# Nanobody variants against a Natronococcus carboxypeptidase regulatory-like domain-containing protein

Target sequence: MRTTRSLVLEVDTDEVLLGEPVTVRVRDRLQNPIEGVTVSSRRKAVRTDETGRCQLTFHAPGLWSLTATKSSEGELTYRPATALIRAVTRPAMAQRVRRIAACSE

Starting nanobody and first reference, numbered sequentially along the chain: EVQLVESGGGVVQPGGSLRLSCAASGSNFRLLIMYWYRQAAGIERELIATIFPDGSTYYVDSVKGRFTISRDNSENTMYLQMNSLRAEDTGLYYCAAIATVRGDLDLYWGQGTLVTVSS

This is the structural model for those sequences.
């Protein structure tokens, strides 16, 4: 009998600077980290380590889709996950932070 | 350096069948993780099926039981057998593959093949 374990993609922020590494975490629905998950973007993929983490870097601005997949382990099948992340230039990032702070006051 | 070419798309009536092919070149086919994605008009590209080098597969719920992903390592080709097609299966179907290049994992895409399910 096959069992399904759902992957959950987590990113600390939904916006990142071009050229700077972003840590991505993959867990199950019970918050357990999952090792060996292939996390891919449009052009690159990386695998999660024993803490369920990996790093990606983006080199063009825009909204990028992340996909997490993992091969079956015996009767255990992994349901893929997706997430979105926005890559921005440094001037755009600084401008957005200033606007958010002003609105919060 | 990895090139993927899809074929087999077309127009079919609801309940019909199609078989898509994805021919790969420029890498060791046996080691590729391969995917089928689809994109309906106005919607983000969505993963529908995966096949790993060890032969394990995954299907999203909406196609499970109707679609079968497979690979033929001797022909360097991945397939998607689509049965019991529905109007919501209409879209542009892409194959994708992850290959190792100089120690890095790179994702490659084909240009897509159009599937239209209508009467």
């Amino acid at each position: 009998m096959r069992t399904t374990r759902s992957l959950v993609l987590e990113v600390d922020t939904d916006e990142v600077l071009l050229g700077e590494p972003v840590t991505v975490r993959v867990r199950d629905r019970l918050q357990n980290p999952i090792e060996g998950v292939t996390v891919s973007s449009r052009r690159k993929a990386v695998r999660t380590d024993e803490t369920g983490r990996c790093q990606l870097t983006f080199h063009a601005p825009g909204l990028w889709s992340l996909t997490a997949t993992k091969s079956s382990e015996g009767e255990l099948t992994y349901r893929p996950a997706t997430a979105l992340i926005r890559a921005v230039t440094r001037p755009a990032m600084a401008q957005r932070v200033r606007r958010i702070a002003a609105c919060s006051e | 350096e990895v090139q993927l070419v899809e074929s087999g798309g077309g127009v079919v009536q609801p309940g019909g069948s199609l078989r898509l092919s994805c021919a790969a070149s420029g890498s060791n086919f046996r080691l590729l993780i391969m995917y089928w994605y689809r994109q309906a008009a106005g919607i983000e590209r969505e993963l529908i099926a995966t096949i790993f080098p060890d032969g394990s597969t995954y299907y999203v719920d909406s196609v499970k039981g109707r679609f079968t992903i497979s690979r033929d390592n001797s022909e360097n080709t991945m397939y998607l057998q689509m049965n019991s097609l529905r109007a919501e299966d209409t879209g542009l179907y892409y194959c994708a593959a992850i290959a190792t290049v100089r120690g890095d994992l790179d994702l490659y895409w084909g240009q897509g093949t159009l599937v239209t399910v209508s009467s």

All structures and binding changes were computational predictions, not measurements.

## 1. Phe52Gln

In the Phe52Gln variant, the predicted interaction with the target was greatly weakened. Phe52, in the binder's CDR2, had rested against target Thr69, Lys70 and Ser71. The candidate could not be placed reliably on the target, so its contacts were unknown, but a flexible, polar glutamine was probably a poor substitute for the flat ring.

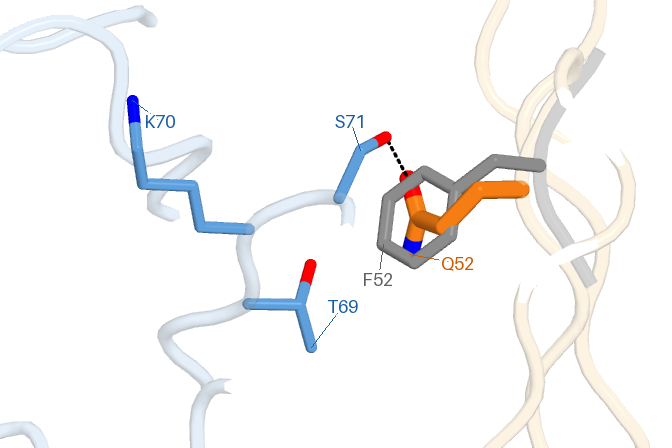
Phe52Gln beside target Thr69, Lys70 and Ser71, with the old side chain in gray, the new one in orange and target residues in blue. Each close-up shows one of several predicted models, with close polar atoms joined by dashes; the description keeps to bonds found in a majority of the models.

## 2. Tyr58Trp

Variant Tyr58Trp had higher predicted target affinity than the reference. The CDR2 tyrosine had hydrogen-bonded to target Arg79 and lain against both Arg79 and Pro80, whereas tryptophan kept only the Pro80 contact. Aromatic rings stack well on proline, and the broader indole may have done so well enough to outweigh the lost bond. This candidate became the reference.

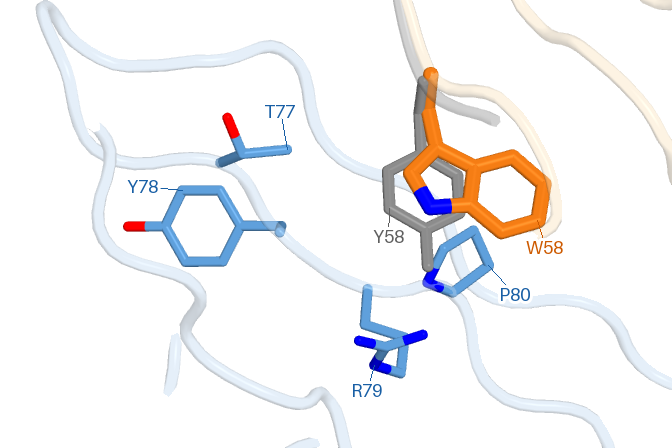
Tyr58Trp with target Thr77, Tyr78, Arg79 and Pro80.

## 3. Asp106Trp

As far as predicted binding went, Asp106Trp was beneficial. This CDR3 edit exchanged a salt bridge with target Lys44 for packing against the same residue. An exposed salt bridge often contributes little because water competes for both charges, so covering the lysine's hydrocarbon stem with a large ring may have been worth more. The edit joined Trp58 in the reference.

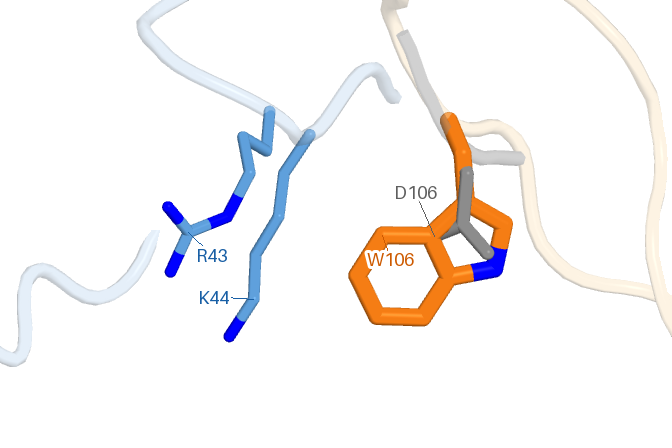
Asp106Trp with target Arg43 and Lys44.

## 4. Phe52Asp

In the Phe52Asp variant, the modelled interaction was far weaker than in the reference. Of the ring's three target partners, aspartate reached only Ser71. Binder Ser56 also lost its hold on target Ser72, and binder Trp106 left target Lys44, although binder Ile98 gained a contact with target Thr38. The short, charged side chain seemed to unsettle the interface well beyond CDR2, and the edit was dropped.

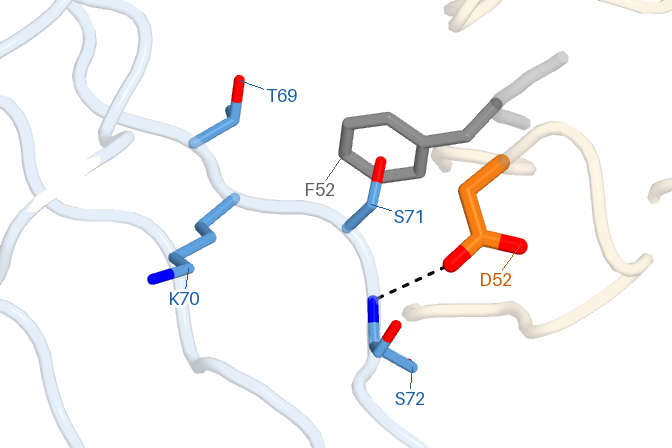
Phe52Asp with target Thr69, Lys70, Ser71 and Ser72.

## 5. Tyr35Pro

Variant Tyr35Pro had much lower computed affinity than the reference and was set aside. Tyr35, in CDR1, had both pressed against target Thr69 and hydrogen-bonded to it. Proline made no lasting contact, and binder Ser56 came away from target Ser72. Besides lacking the reach and hydroxyl of tyrosine, proline may have distorted the local backbone.

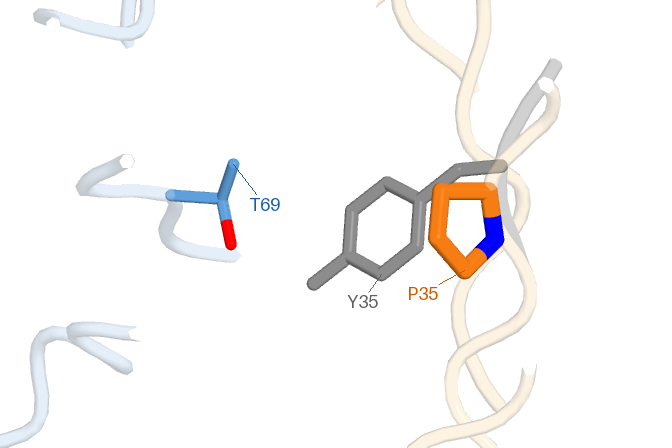
Tyr35Pro with target Thr69.

## 6. Trp58Met

For predicted binding, Trp58Met was strongly detrimental. Methionine spread along target Thr77, Tyr78, Arg79 and Pro80, where the CDR2 tryptophan had touched only Pro80, so the extent of contact did not explain the result. A rigid aromatic face may have suited the proline better than a flexible chain did. Trp58 stayed.

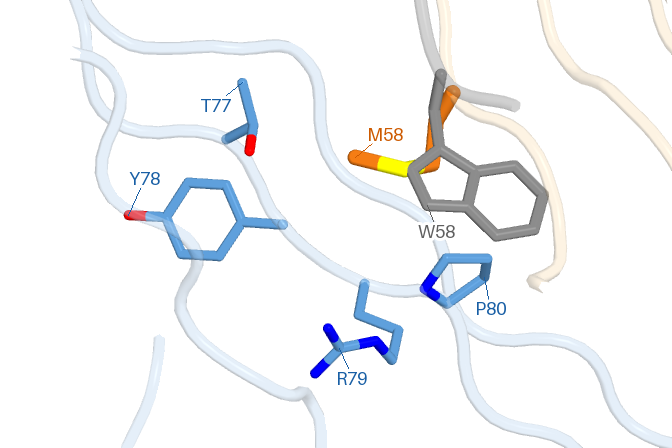
Trp58Met with target Thr77, Tyr78, Arg79 and Pro80.

## 7. Ser56His

In the Ser56His variant, the interaction was predicted to weaken sharply. In the reference, Ser56 of CDR2 sat against target Ser72 and hydrogen-bonded to its backbone. Histidine kept the contact but not the bond, perhaps because its ring was too bulky to align so close to the target loop. Serine was retained.

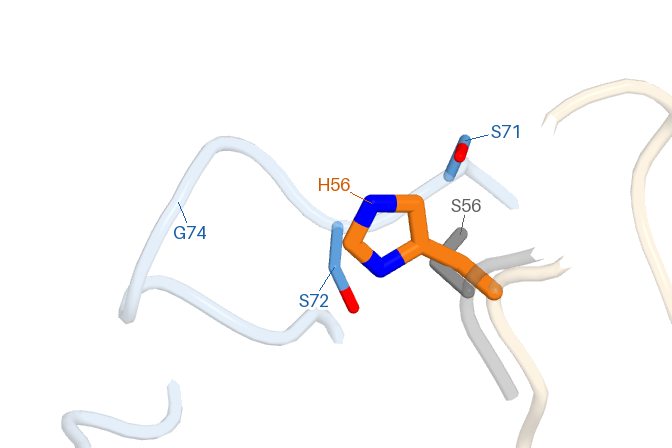
Ser56His with target Ser71, Ser72 and Gly74.

## 8. Leu107Phe

Variant Leu107Phe fell far below the reference in predicted affinity and was not kept. Leu107, in CDR3, had leaned on target Arg42 and Arg43 and shared a main-chain hydrogen bond with Arg43. Phenylalanine preserved all of this and also touched target Ser40. No lost contact accounted for the drop, though the rigid ring may have crowded this turn of the target.

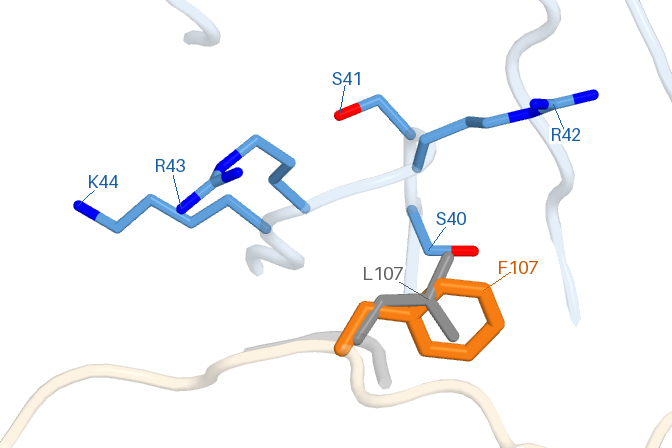
Leu107Phe with the target stretch from Ser40 to Lys44.

## 9. Ser56Asp

In terms of modelled binding, Ser56Asp was highly unfavorable. Aspartate preserved the CDR2 serine's contacts with target Ser72 and added hydrogen bonds to target Ser71 and Ser72, but binder Phe52 no longer met target Thr69. That loss, or the cost of stripping water from a carboxylate, may have outweighed the extra bonds. The reference was unchanged.

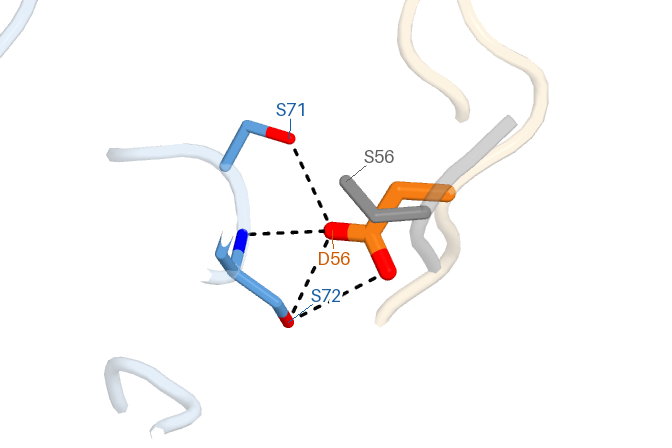
Ser56Asp with target Ser71 and Ser72.

## 10. Leu107Tyr

In the Leu107Tyr variant, the computed interaction was much weaker, and leucine stayed in CDR3. Like phenylalanine, tyrosine retained the contacts with target Arg42 and Arg43, including the main-chain bond, and reached target Ser40. Its hydroxyl found no hydrogen-bond partner on the target. Together, the two candidates suggested that an aromatic ring fitted poorly here.

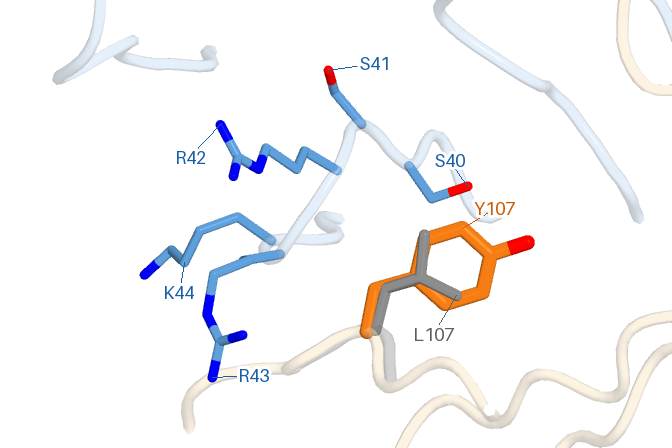
Leu107Tyr with the target stretch from Ser40 to Lys44.

## 11. Phe52Asn

Variant Phe52Asn had far lower predicted affinity than the reference and was discarded. No dependable bound arrangement emerged to compare with the CDR2 ring's position over target Thr69, Lys70 and Ser71. Since both neutral amides fared badly, as aspartate had, losing the large nonpolar surface was a likelier common cause than charge.

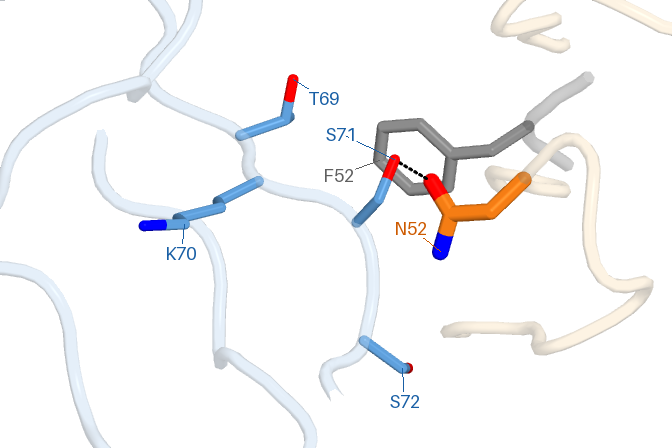
Phe52Asn with target Thr69, Lys70, Ser71 and Ser72.

## 12. Leu105Asp

As far as expected binding went, Leu105Asp was detrimental. The CDR3 leucine had lain along a target strand, covering Ala45, Val46 and Arg47. Aspartate still touched Ala45 and kept the main-chain hydrogen bond to it, but lost the other two contacts and formed no salt bridge with Arg47. Nonpolar coverage apparently served this strand better than a complementary charge, and Leu105 remained.

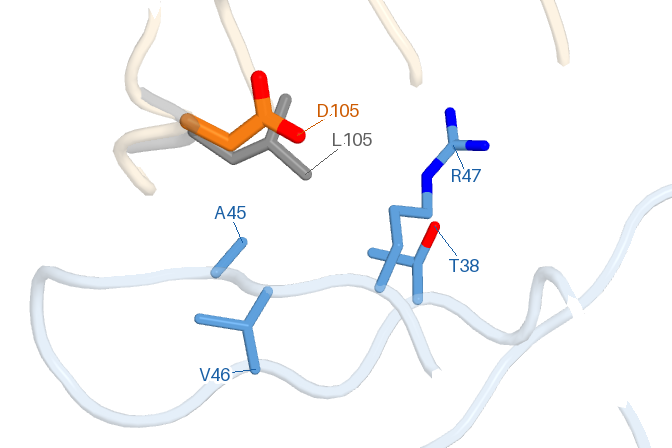
Leu105Asp with target Thr38, Ala45, Val46 and Arg47.

## 13. Leu107Gln

In the Leu107Gln variant, the predicted interaction with the target was strengthened. Glutamine gave up leucine's packing against target Arg42 but kept both the contact and the main-chain bond with Arg43. It also hydrogen-bonded to target Ser40 and to the backbone of Ser41. Its slim, flexible side chain probably satisfied polar groups that leucine and the aromatic rings could not. This CDR3 edit was carried forward with Trp58 and Trp106.

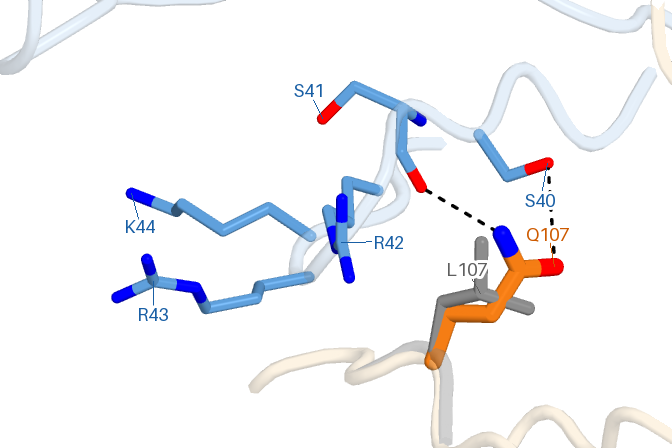
Leu107Gln with the target stretch from Ser40 to Lys44.

## 14. Tyr35Ile

Variant Tyr35Ile had much lower modelled affinity than the new reference and was dropped. Isoleucine made no persistent target contact from CDR1, and target Thr69 lost binder Phe52 as well as the tyrosine. At target Thr38, binder Ile98 took over from binder Ile33, while binder Trp58 picked up target Arg79. These shifts apparently could not make up for leaving Thr69 uncovered.

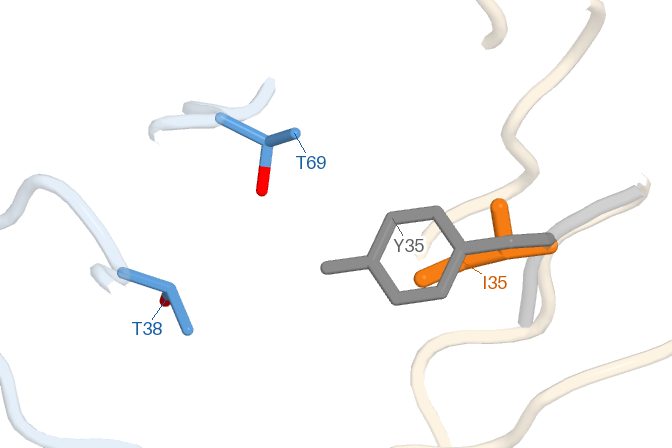
Tyr35Ile with target Thr38 and Thr69.

## 15. Tyr35Leu

For computed binding, Tyr35Leu was severely detrimental, and the reference stood. The modelled complex was too uncertain for contacts to be assigned. Leucine's side chain could not have supplied the CDR1 tyrosine's hydrogen bond to target Thr69, and, as with isoleucine, hydrophobic character alone seemed insufficient.

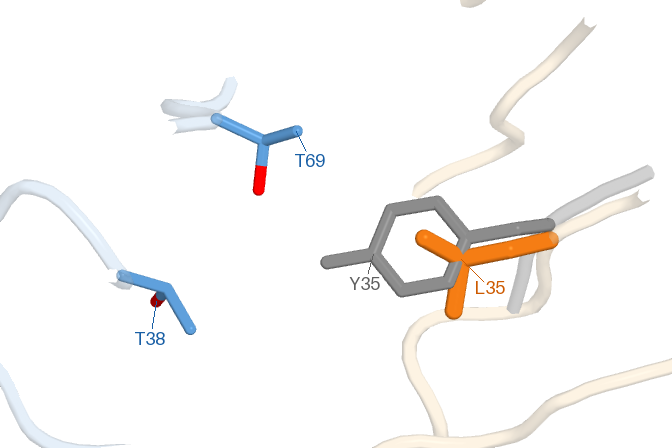
Tyr35Leu with target Thr38 and Thr69.

## 16. Tyr35Arg

In the Tyr35Arg variant, the predicted interaction was greatly weakened. Arginine hydrogen-bonded to target Thr69 and Ser40 but lacked the ring's packing against Thr69. Binder Gln107 lost its own bond to Ser40, and binder Ile33 and Leu47 parted from target Thr38 and Pro80, respectively. The binder's framework Arg45 also came near the like-charged target Arg42. Tyr35 stayed, and the series suggested that this position needed ring packing and hydrogen bonding together.

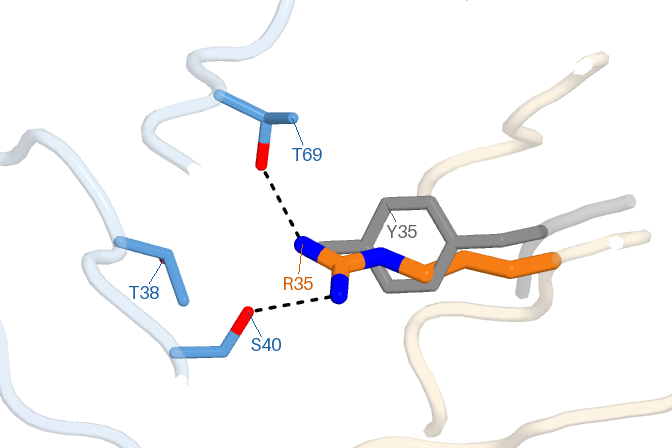
Tyr35Arg with target Thr38, Ser40 and Thr69.

## 17. Trp106Asp

Variant Trp106Asp had lower predicted affinity than the reference. Restoring the starting CDR3 residue brought back the salt bridge with target Lys44 at the expense of the tryptophan's packing. This agreed with candidate 3 and indicated that the preference held with Gln107 next door. Trp106 was kept.

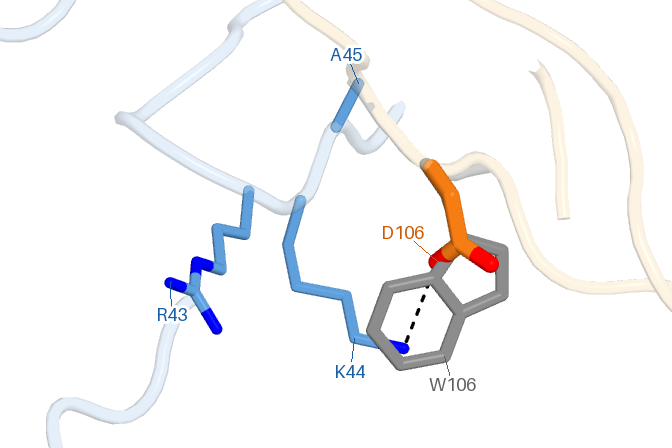
Trp106Asp with target Arg43, Lys44 and Ala45.

## The resulting design

Candidate 13, carrying Tyr58Trp, Asp106Trp and Leu107Gln, was the best overall. Its interface was modelled with confidence, and its predicted binding was far better than that of the starting nanobody.

Final sequence: EVQLVESGGGVVQPGGSLRLSCAASGSNFRLLIMYWYRQAAGIERELIATIFPDGSTWYVDSVKGRFTISRDNSENTMYLQMNSLRAEDTGLYYCAAIATVRGDLWQYWGQGTLVTVSS

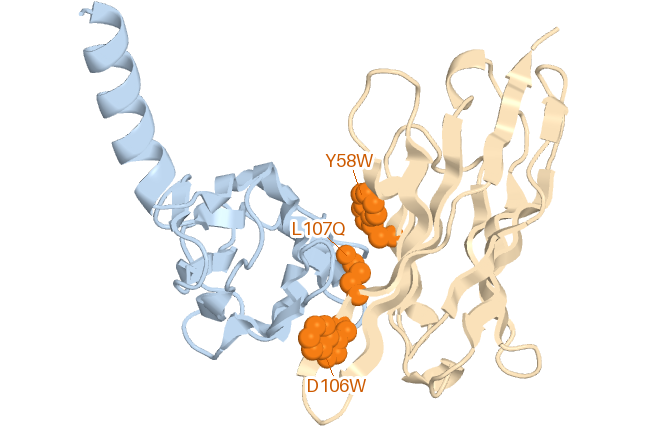
The whole final complex, with the target in pale blue, the binder in pale orange and the side chains that differ from the start as orange spheres.

## What this target wants from a binder

The predictions favored aromatic side chains at three binder positions in CDR1 and CDR2: Tyr35 to cover and hydrogen-bond target Thr69, Phe52 across target Thr69 to Ser71, and Trp58 against target Pro80. At binder position 56, they preferred a small, neutral serine bonded to the backbone of target Ser72.

In CDR3, the favored arrangement combined main-chain bonds to target Ala45 and Arg43 with three different side chains. Nonpolar Leu105 covered the target strand from Ala45 to Arg47, broad Trp106 lay against target Lys44, and slender, polar Gln107 bonded to target Ser40 and Ser41. Binder Ile33, Leu47, Ile98 and Trp109 also met the target but were never varied.

The predictions argued against removing the rings at binder positions 35, 52 and 58, placing a ring at 107, using histidine at 56, or using aspartate at 52, 56, 105 or 106, despite the site's many basic residues. Extra contacts or hydrogen bonds did not by themselves improve predicted binding, and were best judged alongside what the rest of the interface lost.